# Fitting a nanobody to the KH-like domain of Der

The surface this nanobody covers is a patch of β-strands and the loops beside them, with a proline, a leucine and a tyrosine among polar and charged neighbours. It belongs to a Bacteroidota protein containing the C-terminal KH-like domain of the GTPase Der.

Target sequence: MKAVTGEVPTSELNTVILKAIESYHPPVVRGHPVKIKFVTQLPTATPSFAFFCNFPDDIKTPYRNYLENQLRSKFPLSGVPVRIYFRQK

Starting nanobody: QVQLVESGGGVVQPGRSLRLSCAASGSISSIKIMGWYRQAPGKQRELVASIIIDFDIINYADSVKGRFTISRDNSKNTMYLQMNSLKPEDTAVYYCYATRSSDRALVNDEKYNYWGQGTQVTVSS

Modelled complex:
């Protein structure tokens, strides 16, 4: 059983995130749409995910929490600390 | 291409310190992760410490946490491993490691990875 590894299949990761964004888009900030382009998992002991987007500083805490909850609801991350990063791409 | 050259290995008594160096040259701007692996005789190669450069994330194996410190000097393109409070179980060949990807799915793909030749560390009384 490998439920505590925190490893997420790459193809499923982007599919889940794309569906999550389609269900609830990032709020528009400063008149510009915020666009999340893709996500990767970093090779770390604590499951860590990097979201690449046009305006990373405009992804505020409520939307960050939404993305984290989507990850936790779809993948075996229960009881595991999760780290989320945003970088410009 | 990237070349990695380790130095600083040797034979030391338990409780002593060593500092390993890894000099990187070539297409080094493409490197996303640098780190150290070690392999003791009859054992599988294991991660000791790594730096995910763009995120400033440092990882240590549990067995070395608190004793070893990984660092980089960007002006010299050199990575270091300060190994304090050395134990006989730290005896191994230490390899410098680099990869062009920070994506978990690609870091074990050999075409993204570069390895040094290794430097022997022996901790014995």
């Amino acid at each position: 059983m490998k439920a505590v590894t925190g490893e997420v299949p790459t193809s499923e990761l982007n599919t889940v995130i794309l569906k999550a964004i389609e269900s609830y888009h990032p709020p528009v900030v400063r008149g510009h749409p915020v666009k999340i382009k893709f996500v990767t998992q970093l090779p770390t002991a604590t499951p860590s995910f990097a979201f690449f987007c046009n305006f990373p500083d405009d992804i505020k805490t409520p939307y960050r929490n939404y993305l984290e909850n989507q990850l936790r609801s779809k993948f075996p991350l229960s009881g595991v600390p999760v780290r989320i990063y945003f970088r410009q791409k | 291409q990237v070349q990695l050259v380790e130095s600083g290995g040797g034979v030391v008594q338990p409780g002593r310190s060593l500092r390993l160096s890894c000099a990187a040259s070539g297409s080094i701007s493409s490197i996303k992760i640098m780190g150290w692996y070690r392999q003791a005789p009859g054992k599988q190669r294991e991660l000791v410490a790594s730096i995910i450069i763009d995120f400033d994330i440092i990882n240590y194996a549990d067995s070395v946490k608190g004793r070893f410190t990984i660092s980089r000097d960007n002006s010299k393109n050199t990575m270091y491993l300060q190994m304090n409070s050395l134990k006989p179980e730290d005896t191994a060949v230490y390899y410098c490691y680099a990869t062009r990807s920070s994506d978990r799915a690609l870091v074990n793909d050999e075409k993204y990875n570069y390895w040094g030749q290794g430097t022997q560390v022996t901790v014995s009384s």

Every structure and outcome here comes from computation, not from measured binding. Residues are numbered sequentially along each chain, not by an antibody scheme.

The nanobody uses all three of its binding loops, CDR1 to CDR3. Its Ile33, Ile52, Arg104 and Val107 gather around the target's Pro43, while its Phe55 and Ile57 lie against the target's Tyr85. All mutations are in the nanobody, and each variant is built from and compared with the best design so far.

## Around the target's Pro43 loop

Ile52 rests on the target's Pro43, Asp54 grazes its Arg87, and Ser102 skims its Gln41, Leu42 and Pro43. What happens with Ile52→Pro/Asp54→Ser/Ser102→His?

The predicted effect is strongly negative, and no reliable binding pose emerges. Proline may distort CDR2, or histidine may crowd the interface, but the mutations cannot be judged separately.

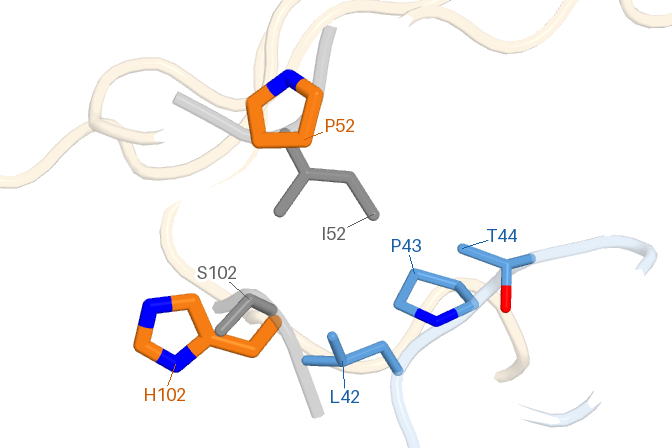
Ser102→His and Ile52→Pro are overlaid on the earlier pose near target Leu42, Pro43 and Thr44, with old side chains gray, new ones orange and target residues blue. Dashes in these pictures mark polar contacts in a single prediction; a bond that most other predictions lack is treated as absent in the text.

What if Ser102, only brushing that stretch of the target, changes alone, as Ser102→Val?

Predicted affinity is higher, and this becomes the best design so far. Val102 settles against the target's Leu42, probably because a small hydrophobic side chain suits leucine better than a hydroxyl does. The nanobody's Asp103 also trades its contact with target Thr40 for a hydrogen bond to target Thr10.

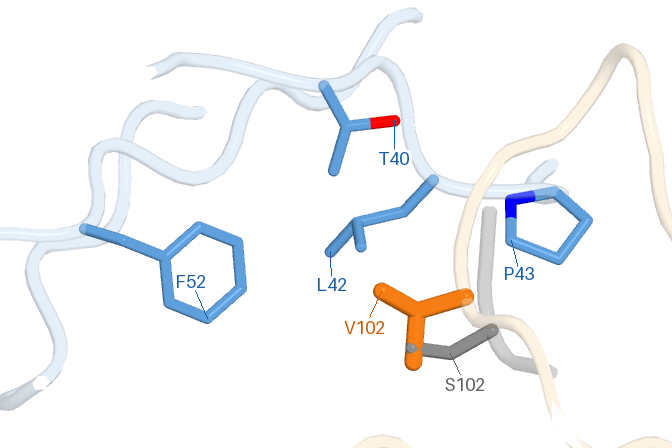
Ser102→Val is shown with target Thr40, Leu42, Pro43 and Phe52.

In CDR2, Ser50 has no lasting target contact, Ile52 leans on target Pro43, and Asn59 just reaches target Pro43 and Thr44. How does Ser50→Val/Ile52→Val/Asn59→Asp fare?

This variant is expected to be a weaker binder. Yet the nanobody's Val50, Asp59 and framework Leu47 all meet target Thr44, and Asp59 hydrogen-bonds to the target backbone at Ala45 and Thr46. Losses may outweigh these gains: Val52 lets go of target Pro43, and the nanobody's Asp54 loses a backbone hydrogen bond to target Arg87.

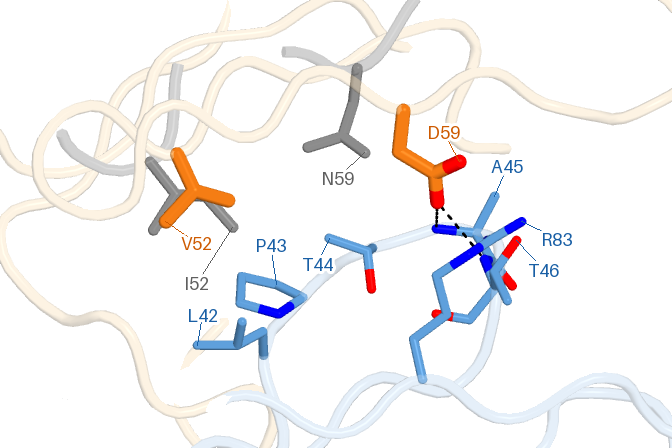
Asn59→Asp and Ile52→Val appear beside the target stretch from Leu42 to Thr46.

Does Asn59→Asp, at the fringe of target Pro43 and Thr44, matter by itself?

It is predicted to be tolerated, with no real gain, and is not kept. Asp59 forms a hydrogen bond to the backbone of target Ala45, which may only repay the cost of drawing a charged group out of water.

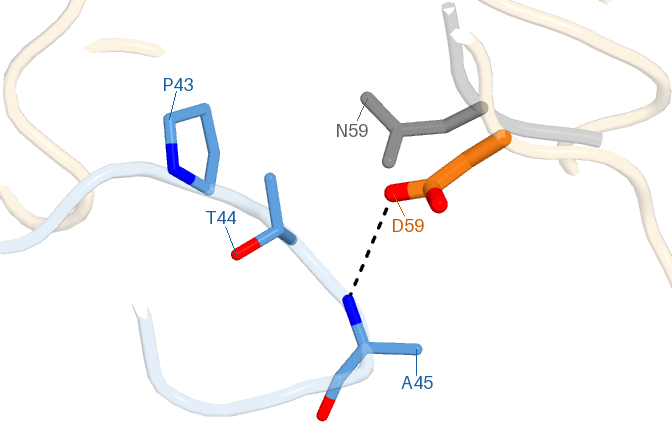
Asn59→Asp is drawn with target Pro43, Thr44 and Ala45.

## CDR3 and CDR2, from the target's Glu7 to its Tyr85

Arg104 lies along the target's Glu7, Gln41 and Pro43, with a salt bridge to the first and a backbone-to-backbone hydrogen bond to the second. Ile57 contacts target Tyr85, and Ala105 grazes target Glu7 and Thr10. What follows from Ile57→Ala/Arg104→Ala/Ala105→Ser?

Predicted affinity is far lower, and the nanobody cannot be placed with confidence. Trimming two contact residues may remove too much support from this design, though the serine could also contribute.

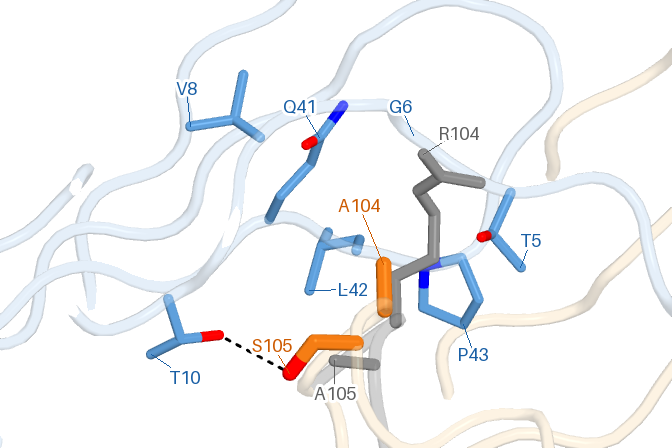
Arg104→Ala and Ala105→Ser are shown with target residues including Val8, Thr10, Gln41 and Pro43.

Ser50 makes no steady contact with the target. What does Ser50→Val do alone?

The predicted effect is negative. The nanobody's Val50, Leu47 and Ile52 gain contact with target Thr44, but its Val107 leaves target Pro43 and its Asp54 loses the backbone bond to target Arg87. The nanobody seems to shift toward one side of the site at the other's expense.

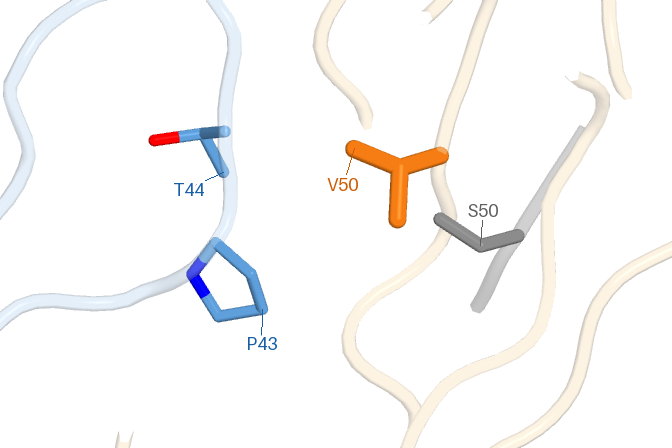
Ser50→Val appears with target Pro43 and Thr44.

Arg104 pairs its positive charge with the target's Glu7. How does the neutral replacement Arg104→Gln compare?

Predicted affinity is about the same, and arginine stays. Gln104 touches the same target residues, retains the backbone bond and adds another hydrogen bond to target Gln41. The salt bridge therefore looks replaceable.

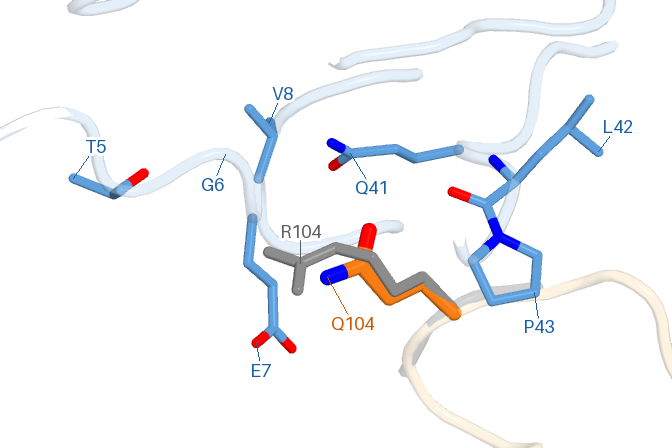
Arg104→Gln is drawn with target residues including Glu7, Gln41 and Pro43.

Phe55 sits among the target's Leu42, Ala50, Phe52, Tyr85 and Arg87, while Ile52 covers its Pro43. What comes of Ile52→Val/Phe55→Asn?

The pair is predicted to be severely damaging, leaving no trustworthy pose. Losing the ring is the likelier cause, since a small polar amide is a poor cover for a largely hydrophobic patch, but this variant does not isolate it.

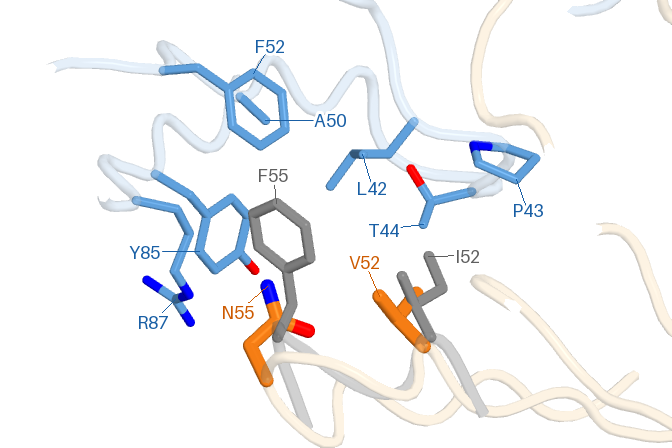
Phe55→Asn and Ile52→Val are laid onto the earlier pose near target Leu42, Pro43, Phe52 and Tyr85.

Ile57 meets target Tyr85, Asn59 skims target Pro43 and Thr44, and Arg104 bonds to the backbone of target Gln41. Where does Ile57→Lys/Asn59→Val/Arg104→Pro lead?

The variant is expected to be a much weaker binder and has no dependable pose. Lysine brings charge to a hydrophobic contact and proline constrains the CDR3 backbone, so either could be responsible.

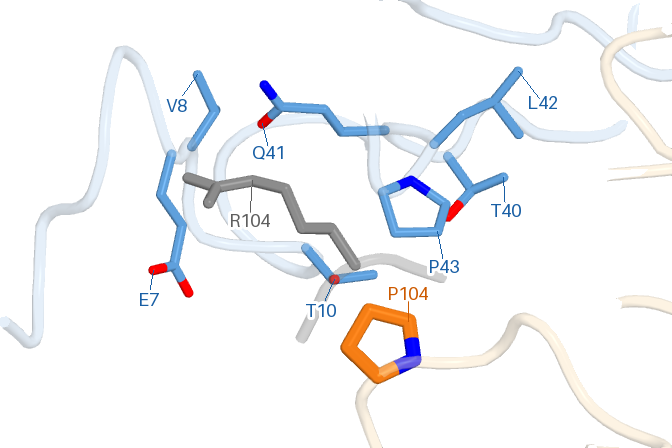
Arg104→Pro is overlaid on the earlier pose near target Glu7, Thr40, Gln41 and Pro43.

Within CDR2, Ile52 and Ile57 rest on target Pro43 and Tyr85 respectively, and Asn59 hardly reaches the target. What about Ile52→Tyr/Ile57→Thr/Asn59→Leu?

Predicted affinity drops sharply, and the complex cannot be modelled reliably. Tyrosine may be too bulky beside the proline, and threonine offers less hydrophobic surface than isoleucine, although neither explanation is tested alone.

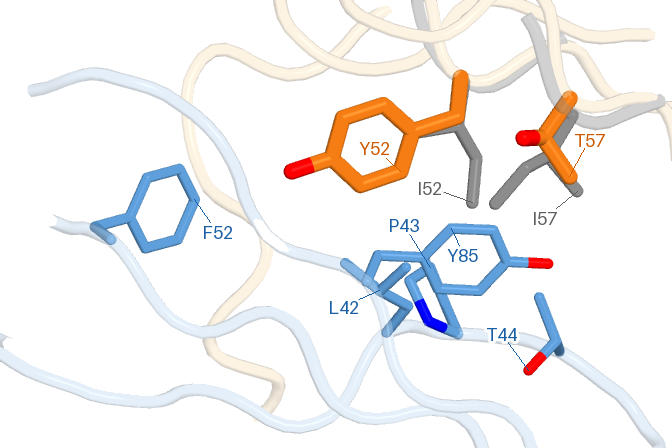
Ile52→Tyr and Ile57→Thr are placed on the earlier pose with target Pro43, Phe52 and Tyr85.

Phe55 spans the target patch around Leu42 and Tyr85, Ile57 shares that tyrosine, and Asn59 grazes target Thr44. How does Phe55→Arg/Ile57→Leu/Asn59→Gln turn out?

The predicted effect is very negative, with no convincing pose. The mutations at 57 and 59 are conservative, so suspicion falls mainly on exchanging an aromatic ring for a flexible, charged chain.

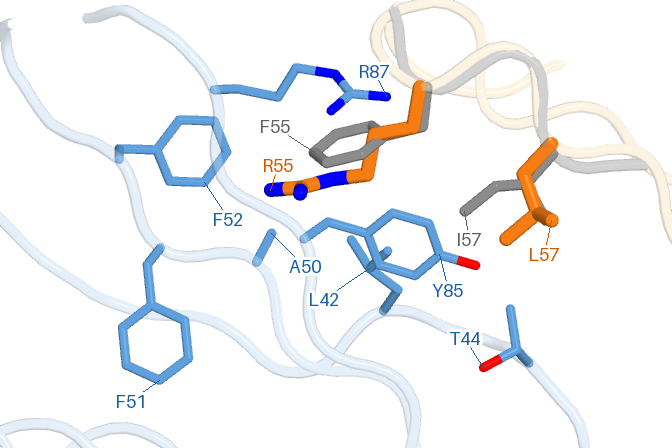
Phe55→Arg and Ile57→Leu are superimposed on the earlier pose near target Leu42, Ala50, Phe52, Tyr85 and Arg87.

Arg104 holds target Glu7 with its side chain and target Gln41 with its backbone. What does Arg104→Pro do unaccompanied?

It is predicted to be highly damaging, and no reliable pose remains. Proline lacks a backbone amide hydrogen and restricts the shape of a loop, so it plausibly breaks the backbone pairing that glutamine preserves.

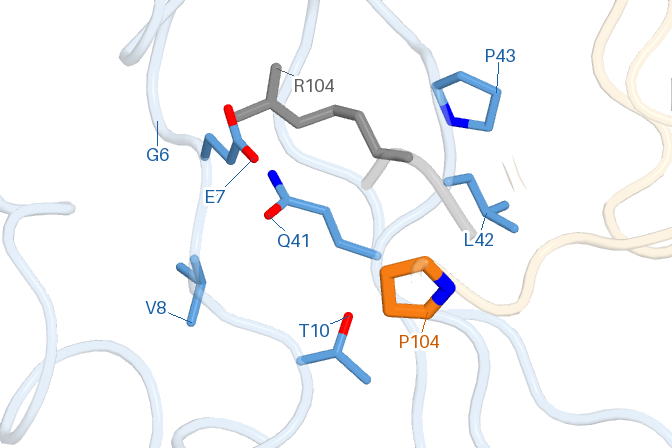
Arg104→Pro is laid onto the earlier pose beside target Glu7, Val8, Gln41 and Pro43.

With Phe55 against the target's Phe52 and Tyr85, and Arg104 against its Glu7, what is the effect of Phe55→Val/Arg104→Asp?

Predicted affinity is much lower, and the binding pose is uncertain. Valine probably cannot fill the ring's space, while aspartate may be repelled by the target's glutamate.

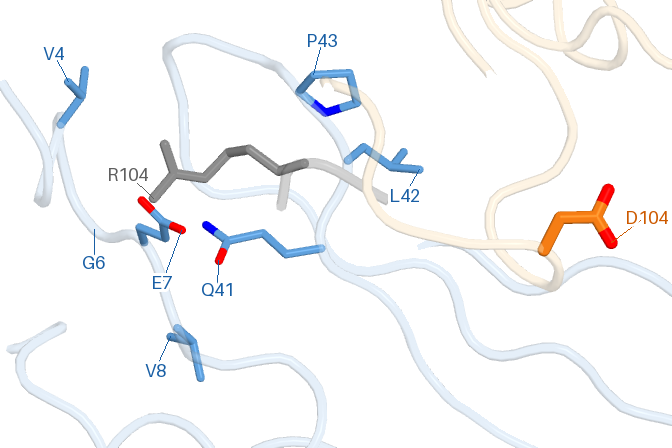
Arg104→Asp is overlaid on the earlier pose with target Glu7, Gln41 and Pro43.

## The target's Thr44 loop and the rim of the site

Ile33 touches target Pro43, Ser50 has no steady partner, and Asn59 lightly meets target Pro43 and Thr44. What does Ile33→Val/Ser50→Val/Asn59→Asp bring?

The combination is predicted to be advantageous and joins Val102 in the best design so far. Val33 stays on target Pro43, while the nanobody's Leu47, Val50, Ile52 and Asp59 surround target Thr44. Asp59 also hydrogen-bonds to the backbone of target Ala45 and Thr46 and to the latter's side chain, as suits a carboxylate facing amide and hydroxyl groups.

The contacts lost with Ser50→Val alone are lost here too. Since the same mutations at 50 and 59 fare worse alongside Ile52→Val, the smaller residue at 33 may help the surfaces settle together, but it is never tested alone.

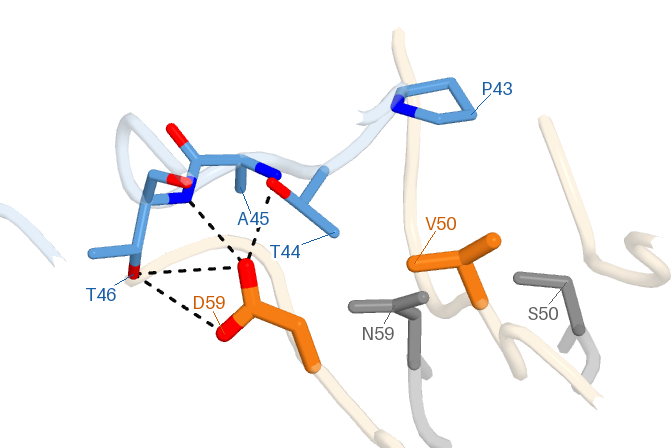
Asn59→Asp and Ser50→Val are shown with target Pro43, Thr44, Ala45 and Thr46.

Val50 now contacts target Thr44, Asp59 bonds to that loop, and Arg104 lies along target Gln41, Leu42 and Pro43. How does Val50→Ile/Asp59→Asn/Arg104→Asn compare?

A weaker binder is expected. Ile50 and Asn59 keep their predecessors' contacts, and the nanobody's Asn108 reaches target Lys2. Asn104 retains the backbone bond but loses target Leu42 and Pro43, which may explain the decline.

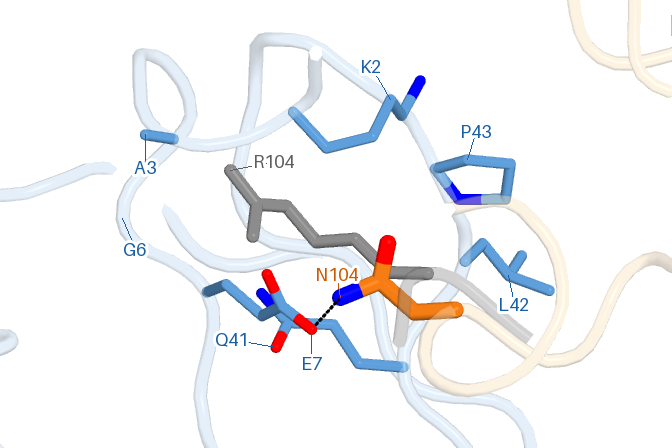
Arg104→Asn appears with target residues including Lys2, Gln41, Leu42 and Pro43.

Asp54 only grazes target Arg87, whereas Arg104 runs from target Gln41 to Pro43. What results from Asp54→Tyr/Arg104→Glu?

The predicted effect is strongly negative. The contacts do not explain it well: Tyr54 gains target Phe52 and Arg87, and Glu104 keeps the backbone bond. A negative charge near target Glu7 is a possible cause, consistent with the variant carrying aspartate there, but neither acid is tried alone.

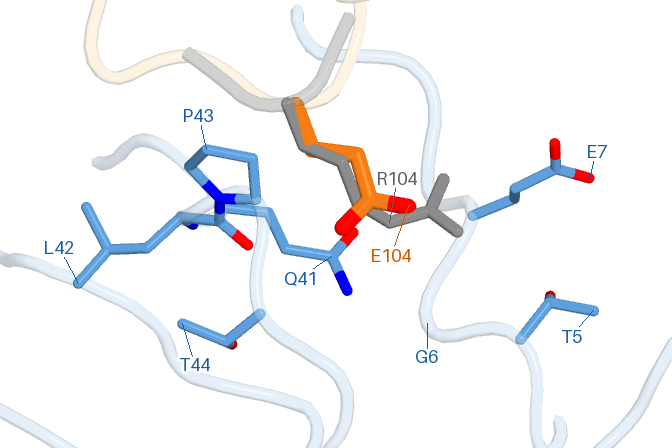
Arg104→Glu is drawn with target residues including Glu7, Gln41 and Pro43.

Ile52 presses against target Pro43 and Thr44, while Thr99 in CDR3 has no lasting target contact. What happens with Ile52→Val/Thr99→Asn?

Predicted affinity is higher, and both mutations are carried forward. Val52 only brushes those residues and Asn99 finds no steady target partner, so the contacts offer no clear explanation. Relieved crowding or a change in loop shape is possible. Earlier variants with Val52 fare worse, so any benefit from it would depend on its surroundings.

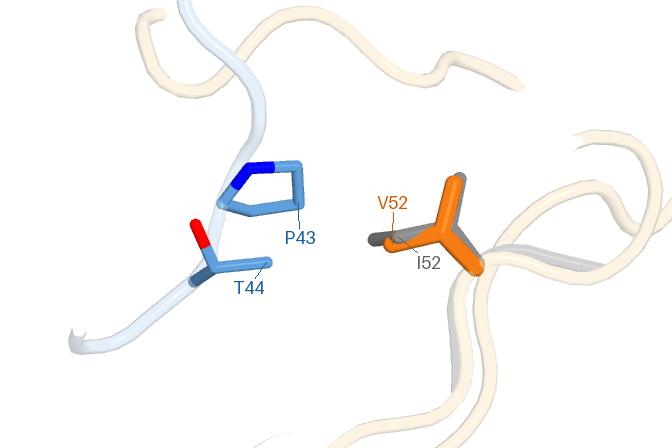
Ile52→Val is shown beside target Pro43 and Thr44.

Asp54 remains at the edge of target Arg87. Does removing its charge with Asp54→Asn make a difference?

Predicted affinity is essentially unchanged, and aspartate stays. Asn54 touches the arginine just as lightly, suggesting that charge attraction contributes little here.

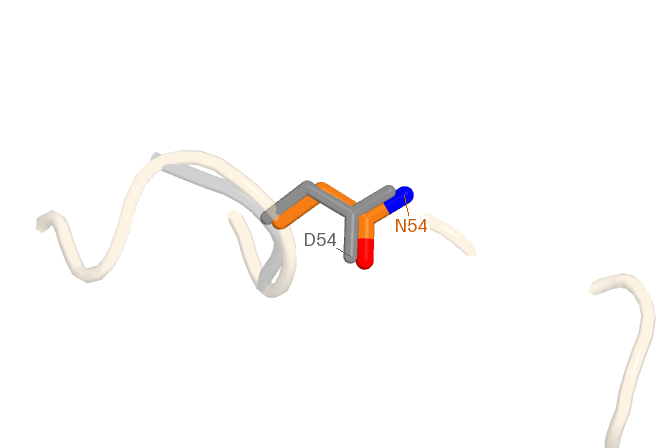
Asp54→Asn is shown with no target residue close enough to draw.

Ile57 rests on target Tyr85, Asp59 bonds to target Ala45 and Thr46, and Arg104 again forms its salt bridge with target Glu7. What does Ile57→Ala/Asp59→Asn/Arg104→Ala do?

It is predicted to be tolerated, with no clear change, and is not adopted. Both alanines keep their target neighbours, Asn59 keeps the hydrogen bonds, and the backbone bond to target Gln41 survives without the salt bridge. The nanobody's Tyr37 and Arg45 also reach target Ala3, and its Gln44 reaches target Val4.

The same two alanines appear in an earlier variant with far lower predicted affinity. Added support around target Thr44 may now compensate for them, or Ala105→Ser may be the cause of that loss.

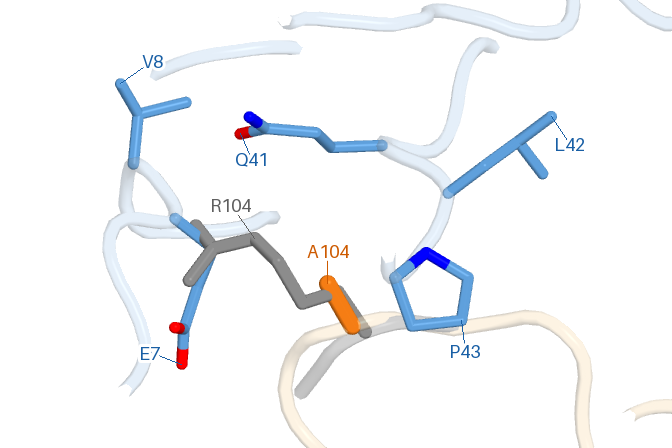
Arg104→Ala appears with target Glu7, Val8, Gln41, Leu42 and Pro43.

## The interface as a whole

The best design overall carries Ile33→Val/Ser50→Val/Ile52→Val/Asn59→Asp/Thr99→Asn/Ser102→Val. It is expected to be a much stronger binder than the starting nanobody, although its interface is predicted with only moderate confidence.

Final sequence: QVQLVESGGGVVQPGRSLRLSCAASGSISSIKVMGWYRQAPGKQRELVAVIVIDFDIIDYADSVKGRFTISRDNSKNTMYLQMNSLKPEDTAVYYCYANRSVDRALVNDEKYNYWGQGTQVTVSS

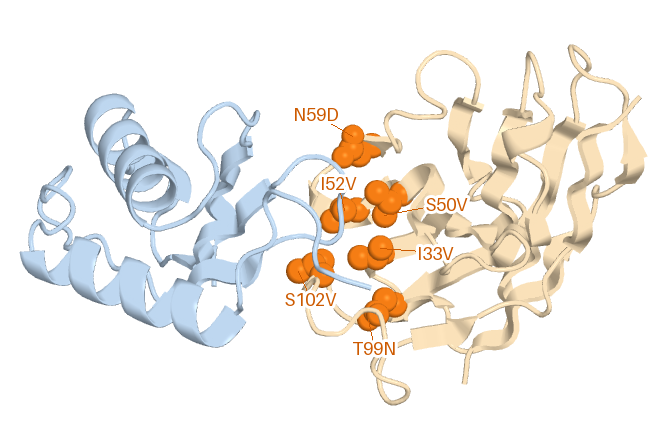
The final complex is shown with the target pale blue, the nanobody pale orange and the side chains that differ from the start as orange spheres.

The predictions favor hydrophobic cover for the target's strands, with nanobody Phe55 over the patch around target Leu42, Phe52 and Tyr85, and a nonpolar side chain at 57 beside it. Every variant lacking that phenylalanine fares far worse, though each carries other mutations too. Valine at nanobody position 102, against target Leu42, is the only gain traced to a single mutation.

Along the target loop from Pro43 to Thr46, the predictions favor compact valines at nanobody positions 33, 50 and 52, supported by Leu47, with a hydrogen-bonding aspartate or perhaps asparagine at 59. These are favored as a set, in a design that also has Asn99, and Val50 introduced alone lowers predicted affinity.

At nanobody position 104, backbone pairing with target Gln41 and contact with target Pro43 appear to matter more than positive charge. The predictions favor arginine or glutamine there, with alanine tolerated in one setting. They argue against proline at 104 and, less certainly, against an acid at that position, proline or a bulky ring at 52, and giving up the aromatic side chain at 55.